# Design review of a nanobody against a bacterial DUF5615 domain-containing protein

A leucine on one of the target's helices lay at the centre of the site, touched by four side chains of the starting nanobody. The target was a bacterial DUF5615 domain-containing protein.

Target sequence: MKLLLDQGLPRSTAILLRELGIDTIHIGEIGLSEAEDTEIIKMAREEGRVVVTLDADFHTLLALDEATFPSVIRIRIERLRAPALTELLLKVIDECEEELQQGAAVTIEPSRIRIRRLPLLPDV

Starting nanobody (VHH): QLQLVESGGGLVQAGGSMRLSCAASGSLIDSIMGWHRQAPGKQRELVAAILSGLTRYDDSVKGRFTISRDNTKNTVYLQMNSLKVEDTAVYYCARINAYDADRKYWGQGTQVTVSS

This is the structural model for those sequences.
């Protein structure tokens, strides 16, 4: 499984995940810190990477396009330092690997993990 | 300065077992500890890693090798079972601190030789 960490996440988390054998890049490591979310989505889709982010904008963009990829993990737990975020992502990957490989939007909250298969459809 | 010293290597027949130890001169809390190996003519590769109680293994050793650590002794172990000739390599202990991820520390290595 390959990850792409959005600008809001620590660069050191990508280093730690790579040391644990997970192919991970941080958007700032490839010079795309100022990239639009649509550019990030396109690159992640092309490289088969799961996007990890703190904000809701990726869910919205995926829903508008009725996209089936990339998978997205949204972290809604505040103040996670790099080691704790690394441990959390390891657990999420191990628990949700099949869904993430098939196309899913995963939201991590303090008390639960929510998984929605892509494409996301608006509630009516 | 953190120092890492590997021990426990040597010669073993295929199918045998061996346990490597890596003693650190300081605390391993907040660290990823890993075992890497380098076979002749090959690049160094990750074999196993541990962060807190979470472990990761290369597919070639999964089910045969177990990484563990004892934070009270500042020591990391690699239990190697069902050894194969392909496991022959120099094994290195590595440490990266989660809060200083740009600095990685290596031990000097211990030779493991698996004979058929």
């Amino acid at each position: 499984m390959k990850l792409l960490l959005d600008q809001g996440l620590p660069r050191s988390t990508a280093i730690l995940l790579r040391e644990l054998g997970i192919d991970t890049i941080h958007i700032g490591e490839i010079g795309l810190s100022e990239a639009e979310d649509t550019e990030i989505i396109k690159m992640a889709r092309e490289e088969g990477r799961v996007v990890v982010t703190l904000d809701a904008d990726f869910h919205t963009l995926l829903a508008l396009d009725e996209a089936t990829f990339p998978s997205v993990i949204r972290i809604r737990i505040e103040r996670l330092r790099a080691p704790a975020l690394t441990e959390l992502l390891l657990k999420v990957i191990d628990e949700c690997e099949e869904e993430l490989q098939q196309g899913a939007a995963v939201t991590i909250e303090p008390s639960r993990i929510r998984i929605r298969r892509l494409p996301l459809l608006p509630d009516v | 300065q953190l120092q890492l010293v590997e021990s426990g290597g040597g010669l073993v027949q295929a199918g045998g077992s061996m346990r490597l130890s890596c003693a650190a001169s300081g605390s391993l809390i907040d660290s990823i500890m890993g075992w890497h190996r380098q076979a002749p003519g090959k690049q160094r590769e990750l074999v196993a890693a541990i962060l807190s109680g979470l472990t990761r293994y290369d597919d070639s050793v999964k089910g045969r090798f177990t990484i563990s650590r004892d934070n009270t002794k500042n020591t990391v172990y690699l239990q190697m079972n069902s050894l194969k000739v392909e496991d022959t390599a120099v094994y290195y202990c590595a440490r990266i601190n989660a809060y200083d991820a740009d600095r990685k520390y290596w031990g000097q290595g211990t030779q493991v030789t698996v004979s058929s």

Numbering runs sequentially along each chain and follows no antibody scheme. All structures and binding outcomes were computed, with no affinity measurements behind them.

That leucine, L20, belonged to a mostly helical target surface that mixed hydrophobic I15, L16, I22, P83 and L90 with acidic E19, E87 and D94. Each candidate below changed the nanobody and was compared with the baseline, the best design up to that point.

Candidate 1. I96V shortened a CDR3 residue that rested against target E19. Computed binding went up, and the change entered the baseline. Valine kept the same contact, so the contacts did not explain the gain.

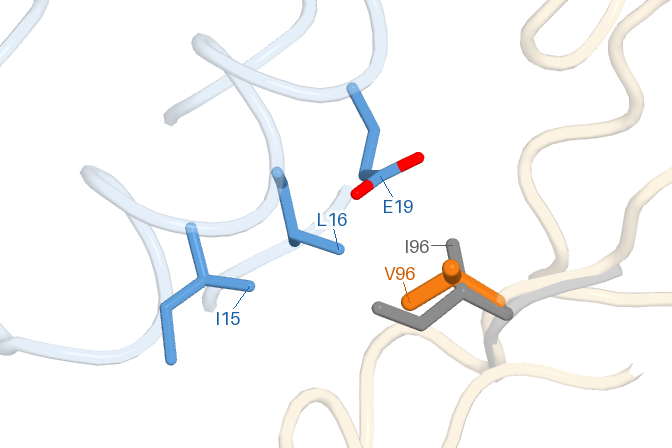
I96V near target I15, L16 and E19, with the old side chain gray, the new one orange and target residues blue. In every panel, a dashed line is a polar contact in that particular model; the discussion ignores those that don't recur across predictions.

Candidate 2. I32W replaced a CDR1 residue lying against target L16, E19 and L20, and L54K replaced a CDR2 residue touching target E87, L90 and K91. The pair underperformed badly in silico. No reliable binding pose emerged. Tryptophan may have been too bulky, or lysine unwelcome beside target K91, but the effects could not be separated.

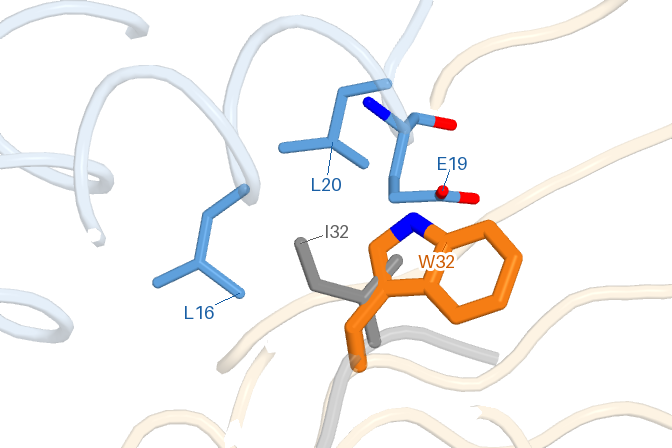
I32W beside target L16, E19 and L20.

Candidate 3. I32Y altered the same CDR1 contact, while R56I removed a CDR2 arginine that hydrogen-bonded to the target's L20 backbone, touched I22 and L90, and formed a salt bridge with D94. Computed binding fell sharply. The nanobody could not be placed with confidence, perhaps because of crowding at position 32, loss of the arginine's polar contacts, or both.

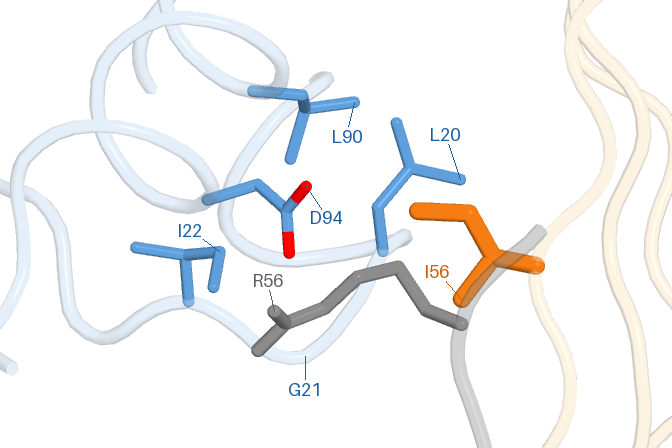
R56I with target L20, G21, I22, L90 and D94.

Candidate 4. L51H changed a CDR2 leucine nestled against target L20, T86 and E87. Predicted binding stayed about level, and the baseline kept leucine. Histidine still touched L20 and E87, lost T86 and added a hydrogen bond to E87, which may have offset the reduced packing.

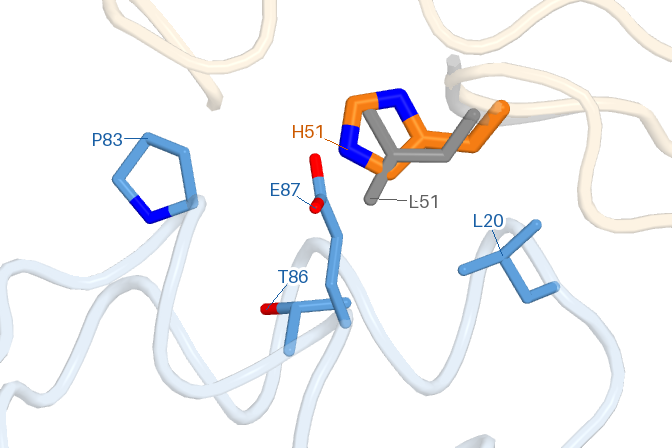
L51H among target L20, P83, T86 and E87.

Candidate 5. In CDR3, V96A trimmed the residue against target E19, and Y99F removed the hydroxyl from a tyrosine lying on target R81 and P83. This candidate underperformed the baseline in silico by a wide margin. Alanine still reached E19, but phenylalanine lost P83 and only grazed R81. Looser CDR3 packing was a plausible cause, though neither change was tested alone.

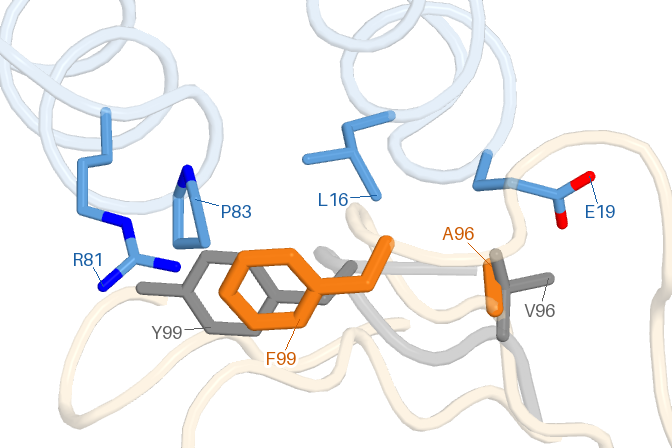
Y99F and V96A with target L16, E19, R81 and P83.

Candidate 6. T55A changed a CDR2 residue with no persistent target contact. It outperformed the baseline in silico and was carried forward. Alanine made no lasting contact either, so any benefit was presumably indirect, perhaps through the neighbouring binder residues L54 and R56.

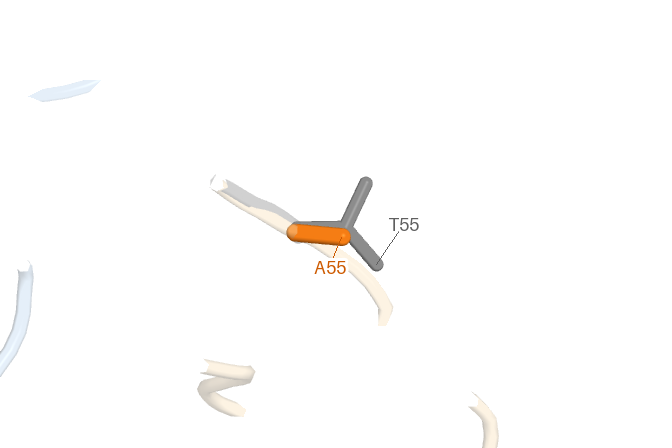
T55A, with no target residue near enough to draw.

Candidate 7. L28I swapped a CDR1 leucine that did not consistently reach the target for its isomer. Computed binding was essentially unchanged, and the baseline stood. Isoleucine likewise stayed out of the interface, which probably explained the tolerance.

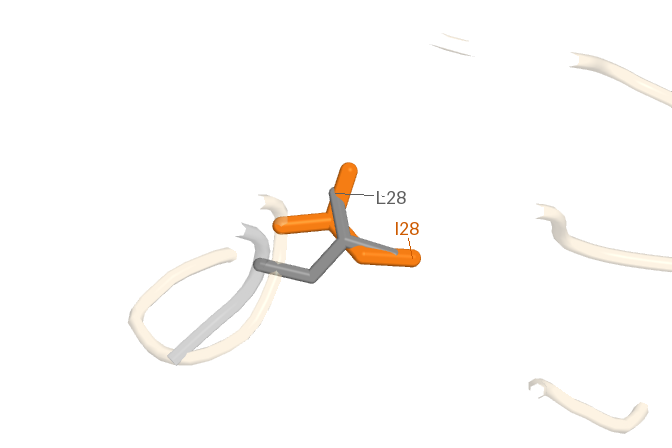
L28I, with no target residue in drawing range.

Candidate 8. K104H replaced the CDR3 lysine that leaned on target E19 and formed a salt bridge with it. Computed binding went down steeply. Histidine touched E19 and hydrogen-bonded to it, but the salt bridge was gone. Since histidine is shorter and mostly neutral, this suggested that E19 needed a positively charged partner.

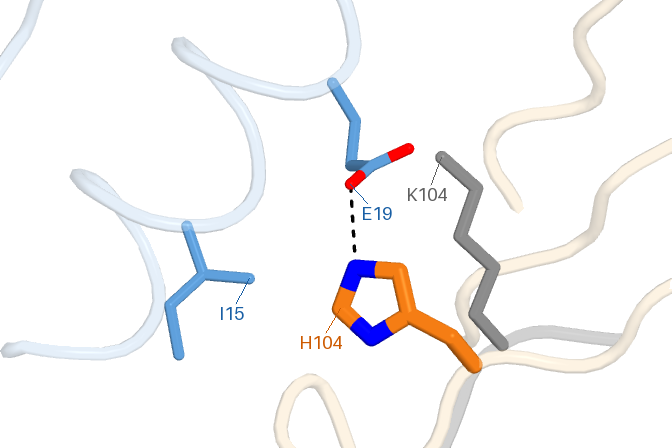
K104H near target I15 and E19.

Candidate 9. S52N changed a CDR2 serine hydrogen-bonded to target E87, and A101M enlarged a CDR3 alanine against target I15 and L16. Together they underperformed in silico. Asparagine kept the bond and packed against E87, while methionine added target S12. Elsewhere, binder R56 lost its hydrogen bond to the L20 backbone. The longer side chain at 101 may have shifted how the nanobody sat.

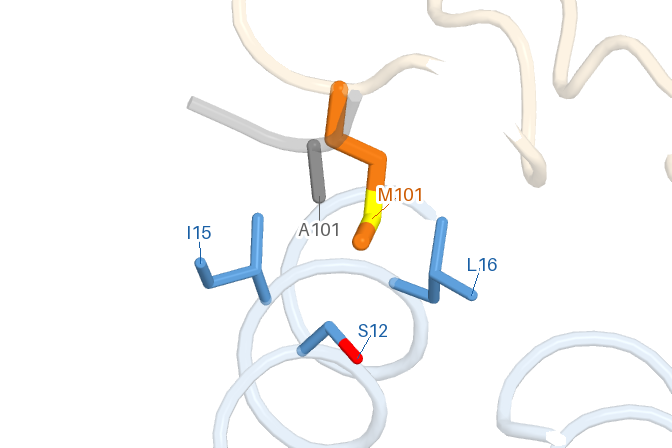
A101M against target S12, I15 and L16.

Candidate 10. I50L altered a CDR2 residue that only brushed target L20, and A101F put a ring where alanine had met target I15 and L16. Computed binding went down. Leucine remained marginal, phenylalanine gained S12 but lost L16, and binder R56 again lost its backbone hydrogen bond. This too suggested limited room at 101, although both enlargements came with a second change.

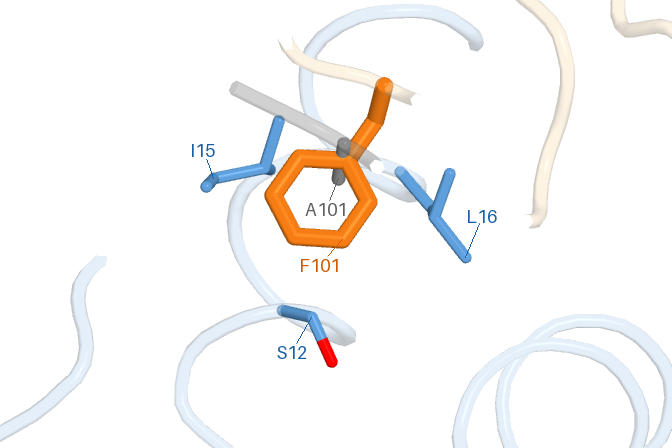
A101F against target S12, I15 and L16.

Candidate 11. R56I was made alone, removing an arginine that in this baseline hydrogen-bonded to the target's L20 backbone and lay against L20 and I22. The result was a large drop in computed binding. Isoleucine scarcely reached L20, and binder A49 and L51 also lost their hold on it. The long arginine apparently helped seat CDR2 around the central leucine.

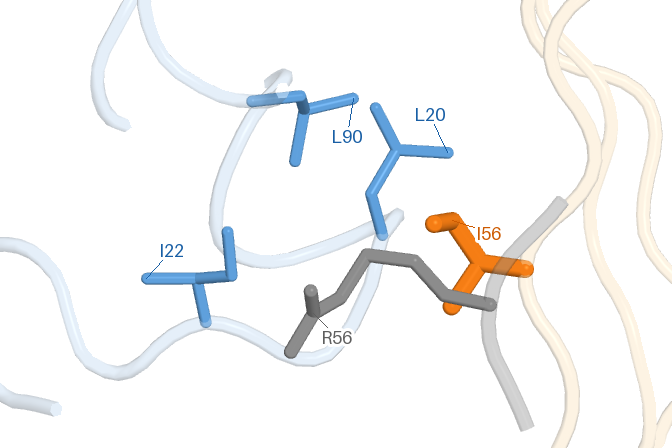
R56I with target L20, I22 and L90.

Candidate 12. G53D added an acid at a CDR2 position without regular target contact, and A98V enlarged a CDR3 alanine touching target L16 and P83. The pair outperformed in silico, and both joined the baseline. Aspartate made no stable contact, while valine kept both partners and may have filled that hydrophobic space better, though neither change could be credited alone. Binder Y99 lost target R81 and binder R56 lost its backbone hydrogen bond, so those contacts appeared dispensable.

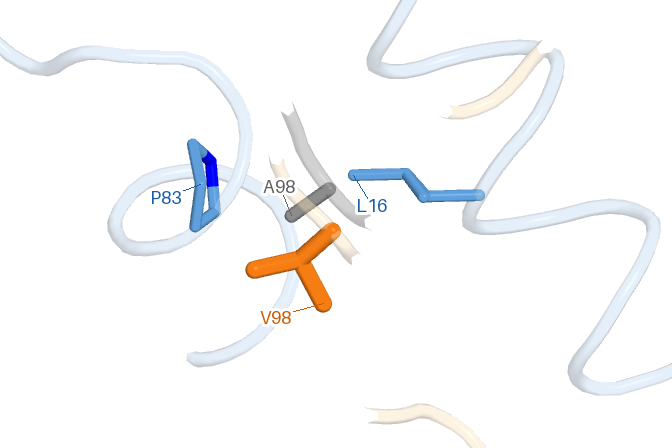
A98V beside target L16 and P83.

Candidate 13. S52N, now by itself, replaced the serine hydrogen-bonded to target E87. It roughly matched the baseline in silico and was not kept. Asparagine preserved the bond, and its neutral effect here pointed toward A101M as the likelier liability in candidate 9.

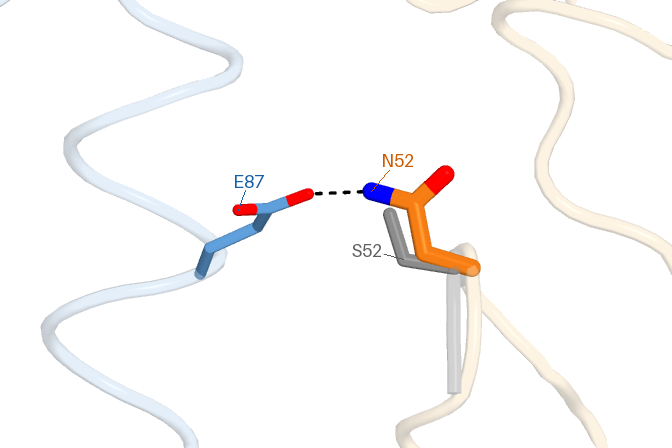
S52N next to target E87.

Candidate 14. I50L, at the fringe of target L20, was combined with S52R at the serine bonded to target E87. Computed binding held about steady, leaving the baseline in place. Leucine still only skimmed L20, and arginine formed a salt bridge with E87. Binder R56 regained its backbone hydrogen bond, while binder L51 lost target T86. The added polar contacts may have been offset by lost packing or the cost of ordering a flexible side chain.

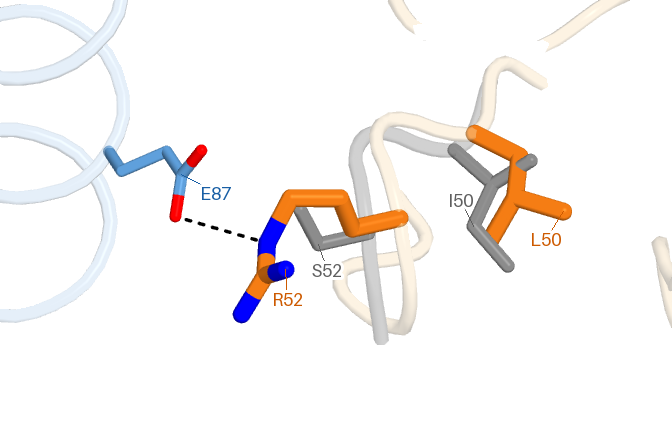
S52R and I50L with target E87.

Candidate 15. I50E placed an acid at the position grazing target L20, and K104Q removed the charge paired with target E19. The candidate underperformed in silico. Glutamate made little contact, glutamine offered E19 only a hydrogen bond, and binder L51 lost target T86. The missing salt bridge was a likely cause, as in candidate 8, though I50E may have contributed.

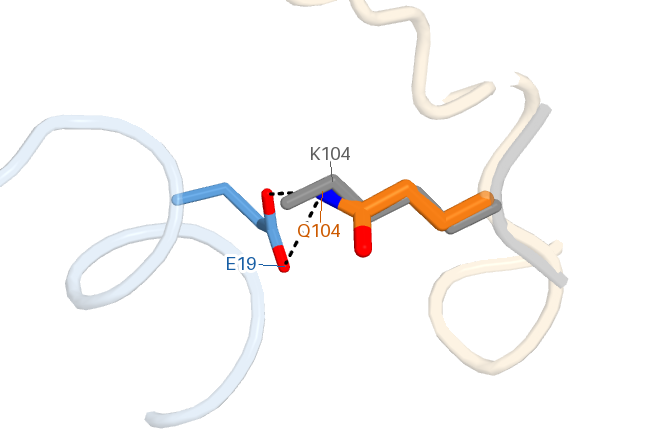
K104Q next to target E19.

Candidate 16. I32Y replaced the isoleucine on target L16, E19 and L20, and K104H replaced the lysine bridged to E19. Computed binding went far down. No dependable pose was found, so contacts could not be read. K104H had already been costly alone, but every candidate with an aromatic residue at 32 had also lacked a clear pose, suggesting a tight space.

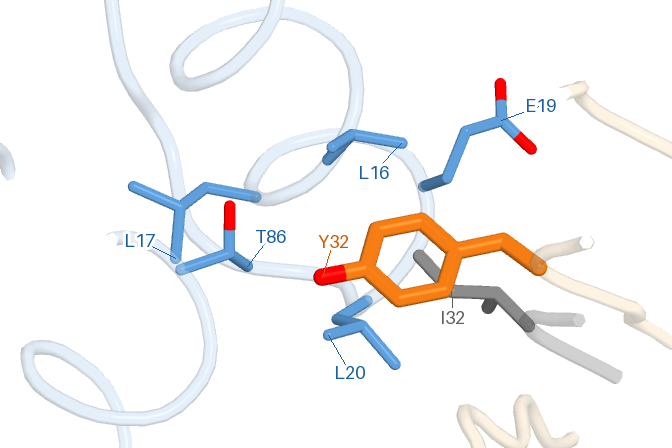
I32Y among target L16, L17, E19, L20 and T86.

Candidate 17. L51E put an acid in place of the leucine on target L20, T86 and E87, and S52F replaced the serine bonded to E87. In silico, the pair underperformed severely. Glutamate sat close to the like-charged E87, and phenylalanine found no steady partner. Binder L54 lost target E87 and K91, and binder R56 lost L90 despite regaining its backbone hydrogen bond. Repulsion and the missing serine bond probably loosened CDR2 from that helix.

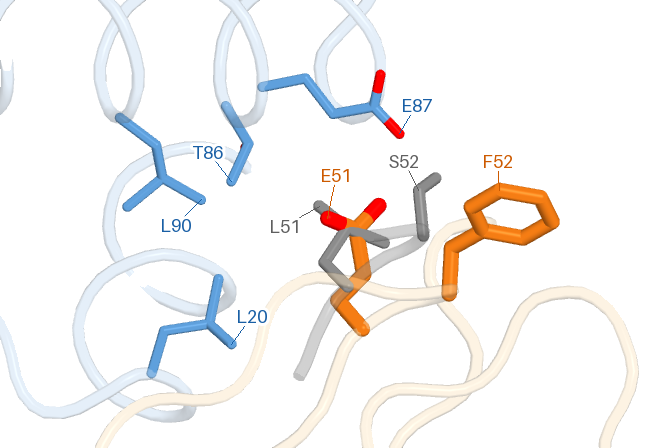
L51E and S52F with target L20, T86, E87 and L90.

The best design overall was candidate 12, which carried G53D, T55A, I96V and A98V. It far outperformed the starting nanobody in silico, and its interface was predicted with confidence.

Final sequence: QLQLVESGGGLVQAGGSMRLSCAASGSLIDSIMGWHRQAPGKQRELVAAILSDLARYDDSVKGRFTISRDNTKNTVYLQMNSLKVEDTAVYYCARVNVYDADRKYWGQGTQVTVSS

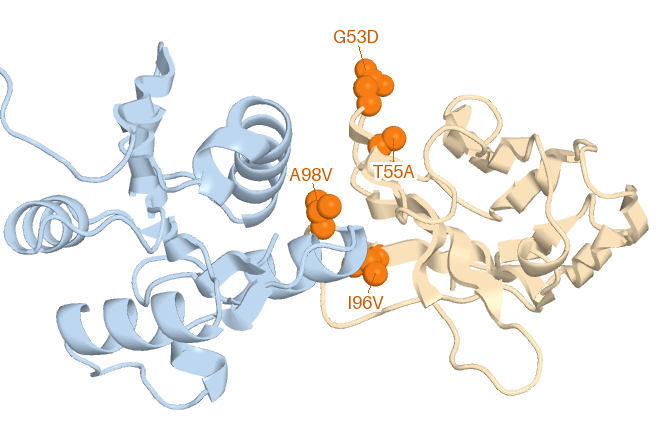
The final complex, with the target pale blue, the binder pale orange and side chains that differ from the start as orange spheres.

Against this target, the predictions favored compact hydrophobic side chains over the helices, with polar or positive partners for the acids. Binder I32, A49 and L51 covered target L20, and binder L54 lay on target L90. In CDR3, V96 met target E19, V98 and Y99 shared target P83, and a small A101 fitted against target I15 and L16.

The clearest predicted needs, each shown by a single change, were lysine at 104 to pair with target E19 and arginine at 56, which spanned target L20, I22 and L90 and paired with D94. The positions facing target E87 were more tolerant: 51 accepted leucine or histidine, and 52 accepted the hydrogen-bond donors serine, asparagine and arginine.

The predictions disfavored removing the charge at 104 or putting a short hydrophobic residue at 56. On the weaker evidence of paired changes, they also disfavored aromatics at 32, bulk at 101, an acid at 51 together with phenylalanine at 52, and trimming 96 and 99 together.